The target was a PAS domain-containing protein from Rhodothalassium salexigens.

Target sequence: MRTDFSLDDIAWPGGRIVFQWWCEARRGTSLPTRADFSPTILGRYLSGICLVTVPEAGGALRFRLAGTGIARALGWDPTGHALVDLPAAKPLVDRCCWAVEHRSPYLCCDQPLSVLGKGYLTHSSVVVPLADESGRVAILIGHVHFASSFSR

Starting nanobody, numbered sequentially rather than by an antibody scheme: EVQLQASGGGFVQPGGSLRLSCAASGSLSSLAAVGWFRQAPGKEREFVSAIIDFFDDFSYYADSVKGRFTISRDNSKNTVYLQMNSLRAEDTATYYCAPGKVGFDPYYYDYWGQGTQVTVSS

Predicted starting complex, target first:
Amino acid sequence: MRTDFSLDDIAWPGGRIVFQWWCEARRGTSLPTRADFSPTILGRYLSGICLVTVPEAGGALRFRLAGTGIARALGWDPTGHALVDLPAAKPLVDRCCWAVEHRSPYLCCDQPLSVLGKGYLTHSSVVVPLADESGRVAILIGHVHFASSFSR
Amino acid sequence: EVQLQASGGGFVQPGGSLRLSCAASGSLSSLAAVGWFRQAPGKEREFVSAIIDFFDDFSYYADSVKGRFTISRDNSKNTVYLQMNSLRAEDTATYYCAPGKVGFDPYYYDYWGQGTQVTVSS
């Protein structure tokens, strides 16, 4: 997990679009809100989007929705499920909790998908935090890219 | 678990209009997205349109239907609609609606319920 990165460190277009939007939409220490984001900016990369809800009362982080590219790579649609329901979920939960706590984006590059029996795939992700009207981190927007190990 | 049922198909002349309905068995507001797909005989299912509740009913369309079809959502009627205008022969297909679709790939749903047949013919 990388927490000190720039736009140039993001190797895939959908990830660059989300991160660039986040950097432009925030104002000082104020995070963007859900109303600031339009899925239109992703165009054909929309299938790599995911949204994670952050509950107020300390409940589980949950996929609000996941794009078809993510569902294809996982072999099932994680929409509506808690992050802890994924096989070997701890690294994902820890990264997302870090982003909530630090109110900051993270980048992950070229991680193997071997825990799902798909070691021939790698995944890269950028995750950005959004605030609700009170300024609390309520949403994480992610963009995920999958690549074949055969191409790398 | 919310189930979706498509209806409102029929026979129509080229240039005509139809409105399809996708009725939910449970609360429609519990679904992040609803999508429409279609399948012509001997063809694979293809994406038509989707609406995303989370982004204030943001809607998007396949290029082949953009400008002719409009998706909308009515939570009070627990229904998603597909208004199809300027229909063409190539729009002839069975139309299906499905929950939770964001993107353009129909691949990951085994049970789409019964579709509704749309036939565009002179």

All structures and effects on binding here were computed from a model's assessment of the interface, not measured.

Round one made the binder substitutions F54S and F55Y in CDR2 and F104W in CDR3. The starting design had no reliable pose, so the old residues had no assignable contacts. The combination was predicted to weaken binding. The variant could not be placed either, leaving no structural explanation.

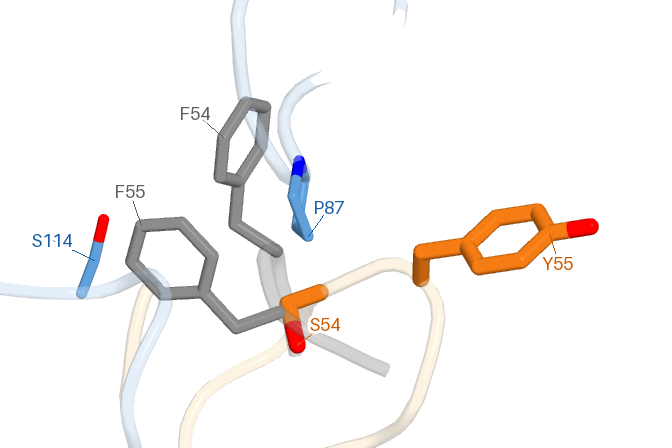
F55Y and F54S near target P87 and S114, with the old binder laid onto the new pose (old side chains gray, new ones orange, target residues blue). Here and below, any dashes link polar atoms that lie close in one sampled model; the discussion ignores those that don't recur across predictions.

Round two returned to the unplaced starting design for F54L, F58Y and Y108K. Predicted affinity decreased, again with no trustworthy pose to interpret.

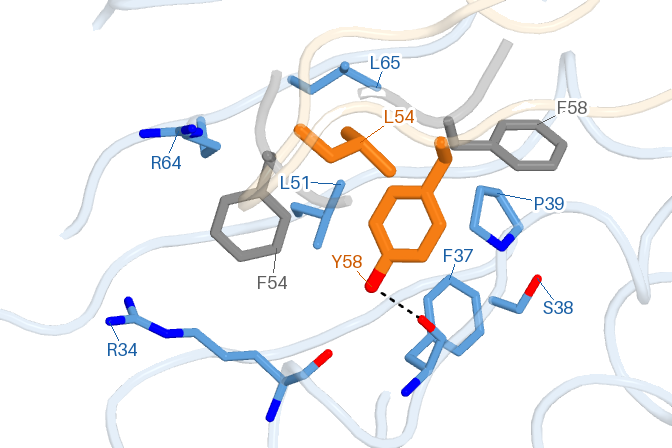
F54L and F58Y near target R34, P39, L51 and R64.

Round three tried A32G in CDR1 and Y108P in CDR3, where the old contacts were likewise unknown. The pair was predicted to boost binding greatly and became the running best. A definite pose emerged, with P108 against target R72 and G32 grazing target R64, L65 and T79. Removing bulk and stiffening CDR3 may have let the loops settle, though neither substitution was tested alone.

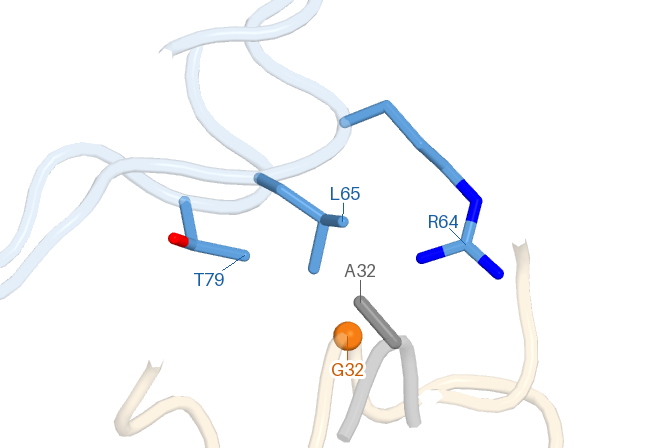
A32G beside target R64, L65 and T79.

Round four combined F58Y, G100R and K101A. F58 had rested on target P39 and T40, G100 had brushed target A66, D77 and T79, and K101 had leaned on target T68. Predicted affinity increased, and all three were carried forward. Y58 added a hydrogen bond to target T40, R100 formed a salt bridge with target D77, and binder D105 gained a hydrogen bond to target S47. These polar links plausibly outweighed the loss of steady contact at binder position 101.

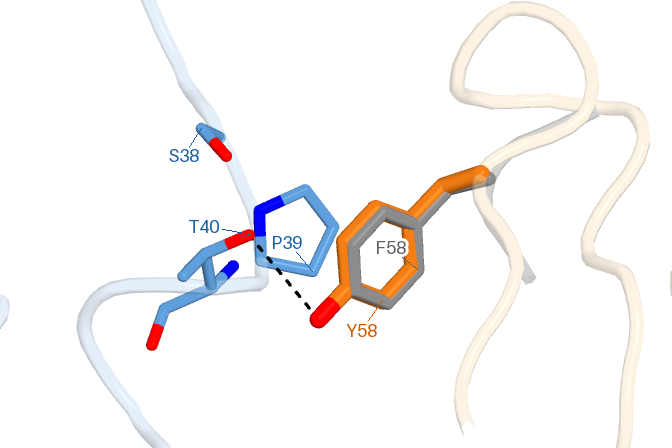
F58Y beside target S38, P39 and T40.

Round five introduced R100D, V102G and P108D. R100 had engaged target D77 and T79, V102 had packed against target L46 and G67 while hydrogen-bonding to T68, and P108 had covered target T68 and R72. The set was predicted to be very harmful, and no reliable pose remained. An aspartate facing target D77 would probably be repelled, while glycine would surrender the valine's packing.

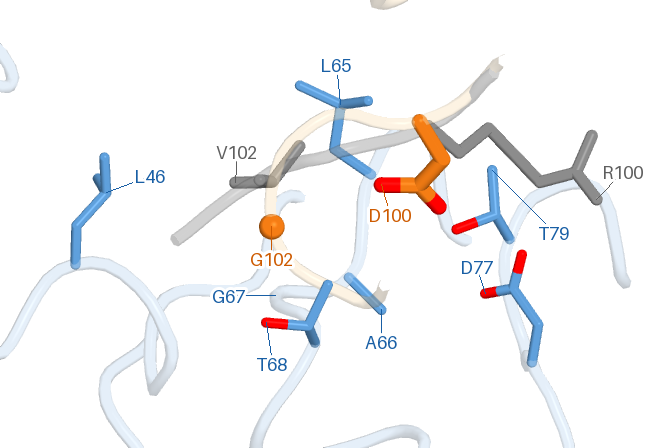
V102G and R100D laid onto the earlier pose, near target L46, T68 and D77.

In round six, G32W replaced a glycine that skimmed target R64 and L65, and F55M removed a ring nestled among target F37, P39, I49 and L51. This was predicted to diminish binding. W32 pressed against target R64, L65 and T79, and M55 met target R34, L51 and I139, but binder F54 left target R64 and binder D105 lost its bond to target S47. The tryptophan may have made its contacts by displacing the other loops.

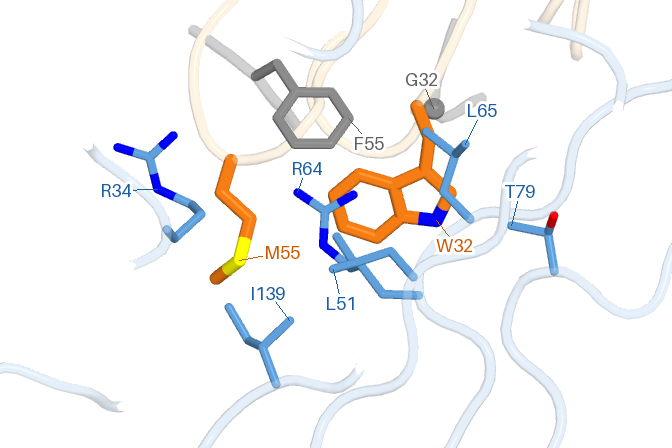
F55M and G32W near target R34, L51, R64 and L65, with the old binder laid onto the new pose.

Round seven made S29K and I52P at lightly engaged positions, S29 beside target R64 and I52 beside target L46 and L65. Predicted affinity fell sharply. Neither new residue held a contact, binder F54 lost target R34 and R64, and binder Y58 lost its hydrogen bond. Proline may have distorted CDR2, and lysine would be an awkward neighbor for the target's arginine.

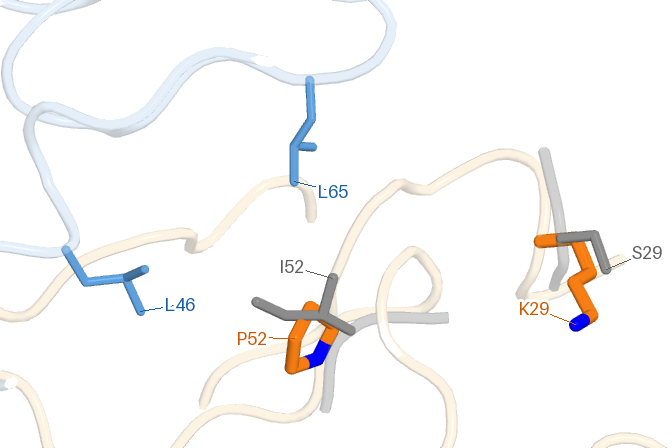
I52P and S29K with target L46 and L65.

Round eight paired Y58W, replacing the tyrosine bonded to target T40, with P108D, replacing the proline on target T68 and R72. Together they were predicted to weaken binding substantially. D108 did gain a hydrogen bond to target T68 and a salt bridge with R72, but binder positions 58, 105 and 106 all lost hydrogen bonds. The loop shape imposed by proline may have mattered more than a complementary charge.

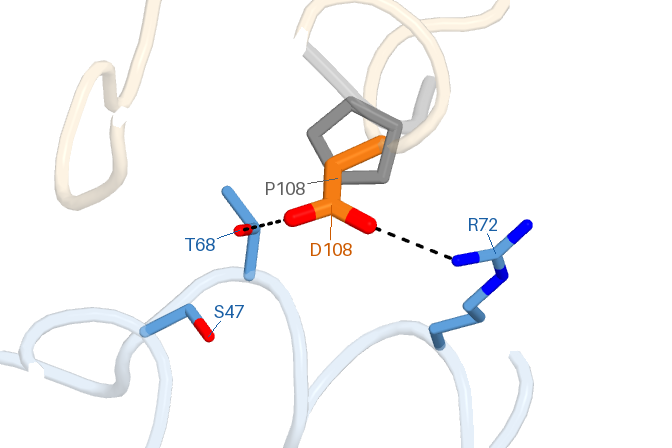
P108D near target S47, T68 and R72, with the old binder laid onto the new pose.

Round nine tried R100L, P106D and P108D. R100 had paired with target D77, the P106 backbone had hydrogen-bonded to target R72, and P108 had lain against target T68 and R72. A large decrease in affinity was predicted, and the binder could no longer be placed confidently. Leucine offered the target's aspartate no polar partner, and losing both prolines probably loosened CDR3.

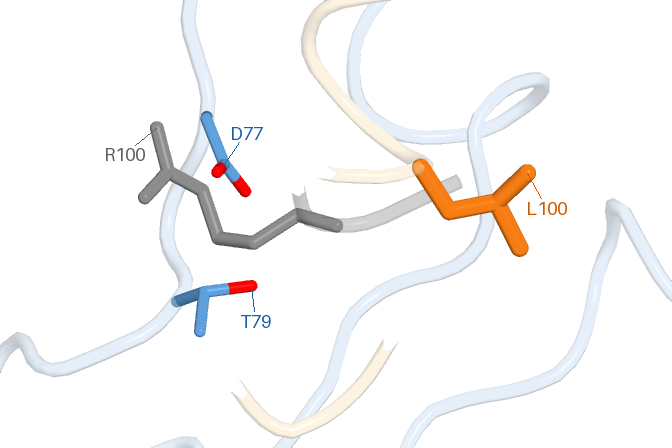
R100L laid onto the earlier pose, beside target D77 and T79.

Round ten brought Y58I and D105S. Y58 had sat on target P39 and T40, while D105 had bonded to target S47 and formed a salt bridge with R72. The changes were predicted to diminish binding markedly. I58 reached only target P39, and S105 merely grazed target T68 and R72, suggesting that neither smaller side chain could replace the polar links.

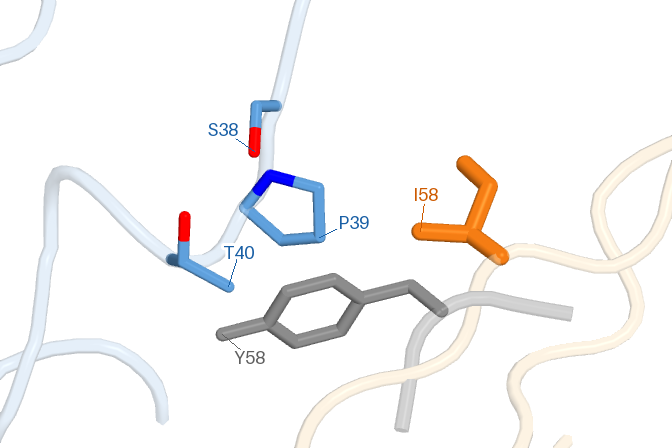
Y58I beside target S38, P39 and T40.

Round eleven combined F54L, F55Y and R100Y. F54 had packed among target R34, L51, R64 and I139, F55 had occupied the adjoining hydrophobic patch, and R100 had held target D77. Predicted affinity dropped steeply, and the pose became uncertain. Disturbing both CDR2 rings along with the salt bridge may have removed too much support.

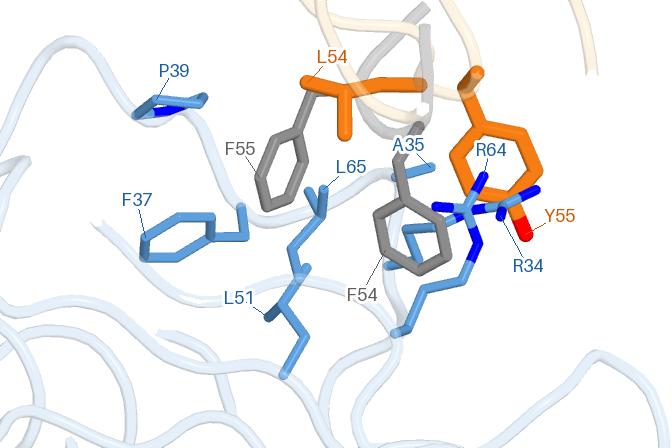
F54L and F55Y laid onto the earlier pose, near target R34, F37, L51 and R64.

Round twelve made S29D, F55Y and V102L. S29 had brushed target R64, F55 had contacted target F37, P39, I49 and L51, and V102 had met target L46, G67 and T68. The trio was predicted to be strongly harmful. Y55 moved to target R34 and A35, while L102 traded target L46 for L65 and lost a hydrogen bond to target T68. The added hydroxyl may have been unwelcome in the hydrophobic patch.

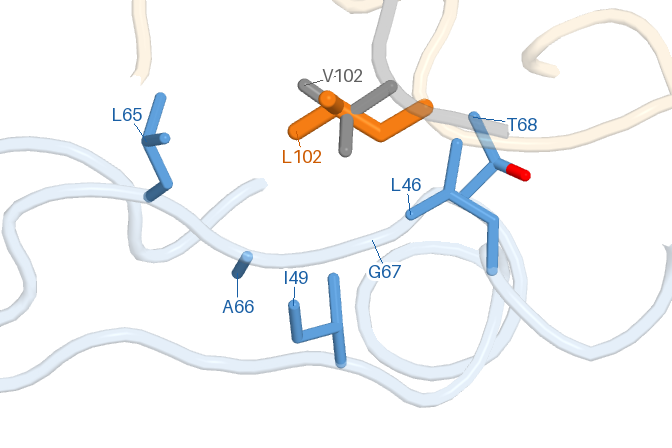
V102L among target L46, L65, G67 and T68.

In round thirteen, I52P and D53G replaced residues in only glancing contact, the first with target L46 and L65 and the second with target R64. They were predicted to weaken binding severely, and no dependable pose was found. With so little direct contact at stake, an altered CDR2 backbone seemed the likelier cause.

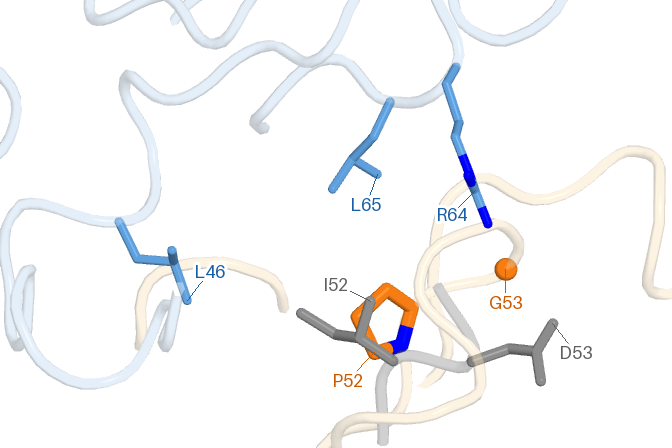
I52P and D53G near target L46, R64 and L65.

Round fourteen tested F54Y, on the ring among target R34, L51, R64 and I139, and R100N, at the salt bridge with target D77. The pair was predicted to strengthen binding and became the running best. Y54 kept its packing and gained a backbone-mediated hydrogen bond to target R34, N100 hydrogen-bonded to target D77, and the backbone of binder L31 bonded to target R64. A neutral donor apparently sufficed opposite the aspartate, although credit could not be divided between the substitutions.

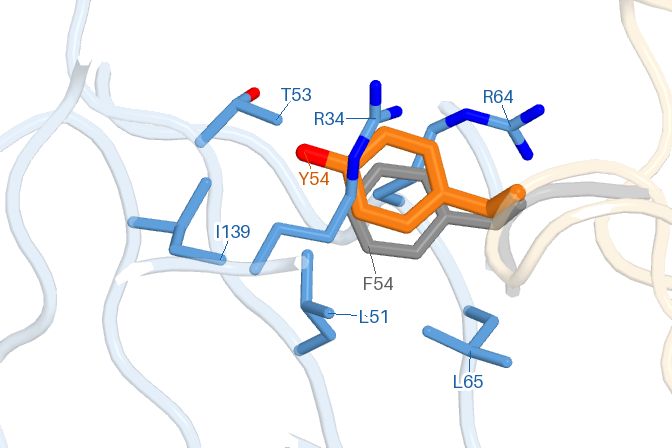
F54Y among target R34, L51, R64 and I139.

Round fifteen applied Y58F to the tyrosine bonded to target T40, and V102L to the valine against target L46, L65 and G67. Predicted affinity decreased. F58 kept its packing without the hydrogen bond, while L102 additionally reached target I49 and A66. Either the extra packing could not repay the missing hydroxyl, or perhaps leucine crowded the site.

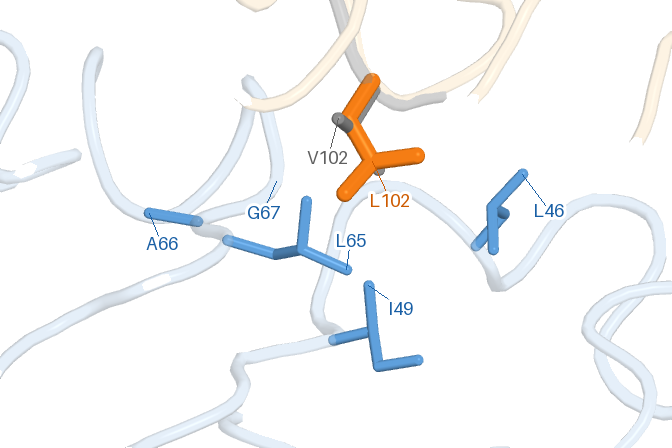
V102L among target L46, I49, L65, A66 and G67.

Round sixteen introduced F55Y, A101D and P108E. F55 had touched target R34, F37, P39 and L51, A101 had skimmed target T68, and P108 had rested on target T68 and R72. Binding was predicted to be greatly diminished. Without a credible pose, the contacts offered no explanation, though a buried hydroxyl and a looser CDR3 were again plausible.

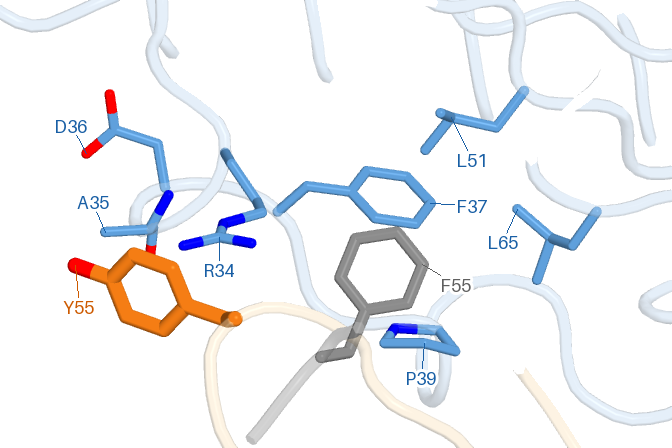
F55Y laid onto the earlier pose, near target R34, F37, P39 and L51.

Round seventeen made G32A, Y54F and N100S. G32 had lain lightly on target R64, L65 and T79, Y54 had engaged target R34 and its neighbors, and N100 had held target D77 and T79. The set was predicted to be harmful. F54 preserved the tyrosine's contacts, but S100 held none steadily. A32 packed against target L65, and binder S29 and L31 lost their backbone bonds to target R64. Serine was probably too short, and the added methyl may have nudged CDR1 away.

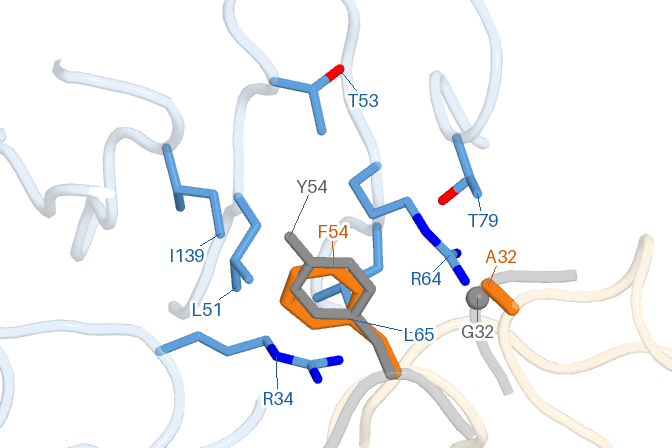
Y54F and G32A near target R34, R64, L65 and T79.

Round eighteen joined V102L, at the valine on target L46, L65 and G67, with D105L, at the aspartate bonded to target S47. These were predicted to weaken binding. L102 exchanged target L46 for I49, L105 only brushed target T68 and R72, and binder Y58 lost its bond to target T40. Added hydrophobic bulk seemingly could not replace the lost hydrogen bonds.

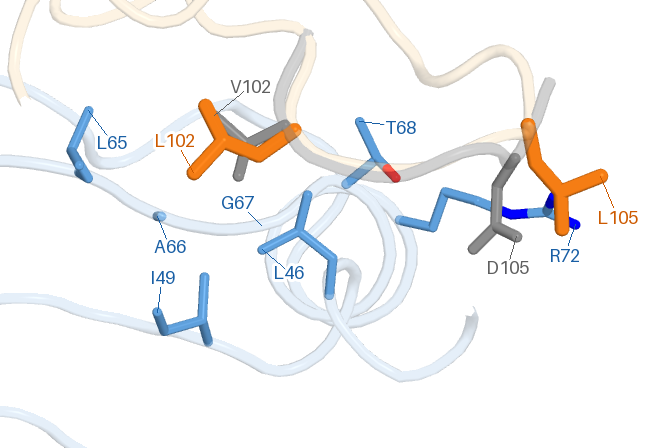
V102L and D105L near target L46, I49, T68 and R72.

The overall best came from round fourteen and carried A32G, F54Y, F58Y, G100N, K101A and Y108P. It had a confidently modelled interface and was predicted to bind far better than the start.

Final sequence: EVQLQASGGGFVQPGGSLRLSCAASGSLSSLGAVGWFRQAPGKEREFVSAIIDYFDDYSYYADSVKGRFTISRDNSKNTVYLQMNSLRAEDTATYYCAPNAVGFDPYPYDYWGQGTQVTVSS

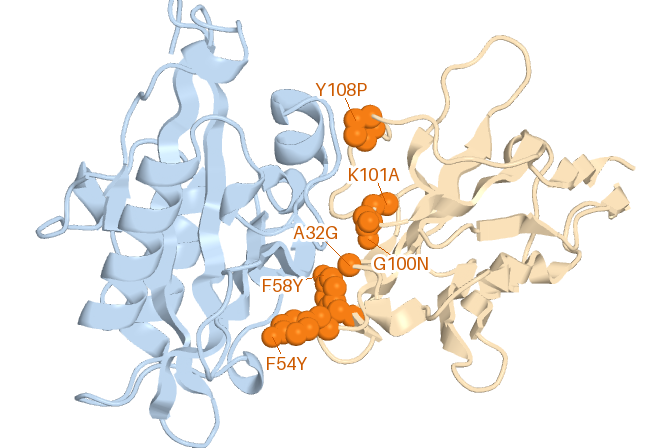
The final complex, with the target pale blue, the binder pale orange and side chains that differ from the start as orange spheres.

In CDR2, the predictions favored three aromatic residues: tyrosine at 54 (phenylalanine made similar contacts) against target R34, L51, R64 and I139, phenylalanine at 55 on the patch around target F37, P39 and L51, and tyrosine at 58, hydrogen-bonded to target T40. In CDR1 they favored glycine at 32, probably because it let the backbone of binder S29 and L31 reach target R64.

In CDR3 they favored a donor at 100 long enough to reach target D77, a compact valine at 102 with its backbone bonded to target T68, aspartate at 105 for target S47, and prolines at 106 and 108 beside target R72. Binder Y60 on target L46, and binder Y109 on target A71, W76 and D77, completed the interface but were never varied.

The predictions disfavored designs with proline at binder position 52, tyrosine at 55, leucine at 102, an acidic residue at 108, or an acidic or hydrophobic one at 100. Because substitutions always came in groups, each of these preferences remained an inference.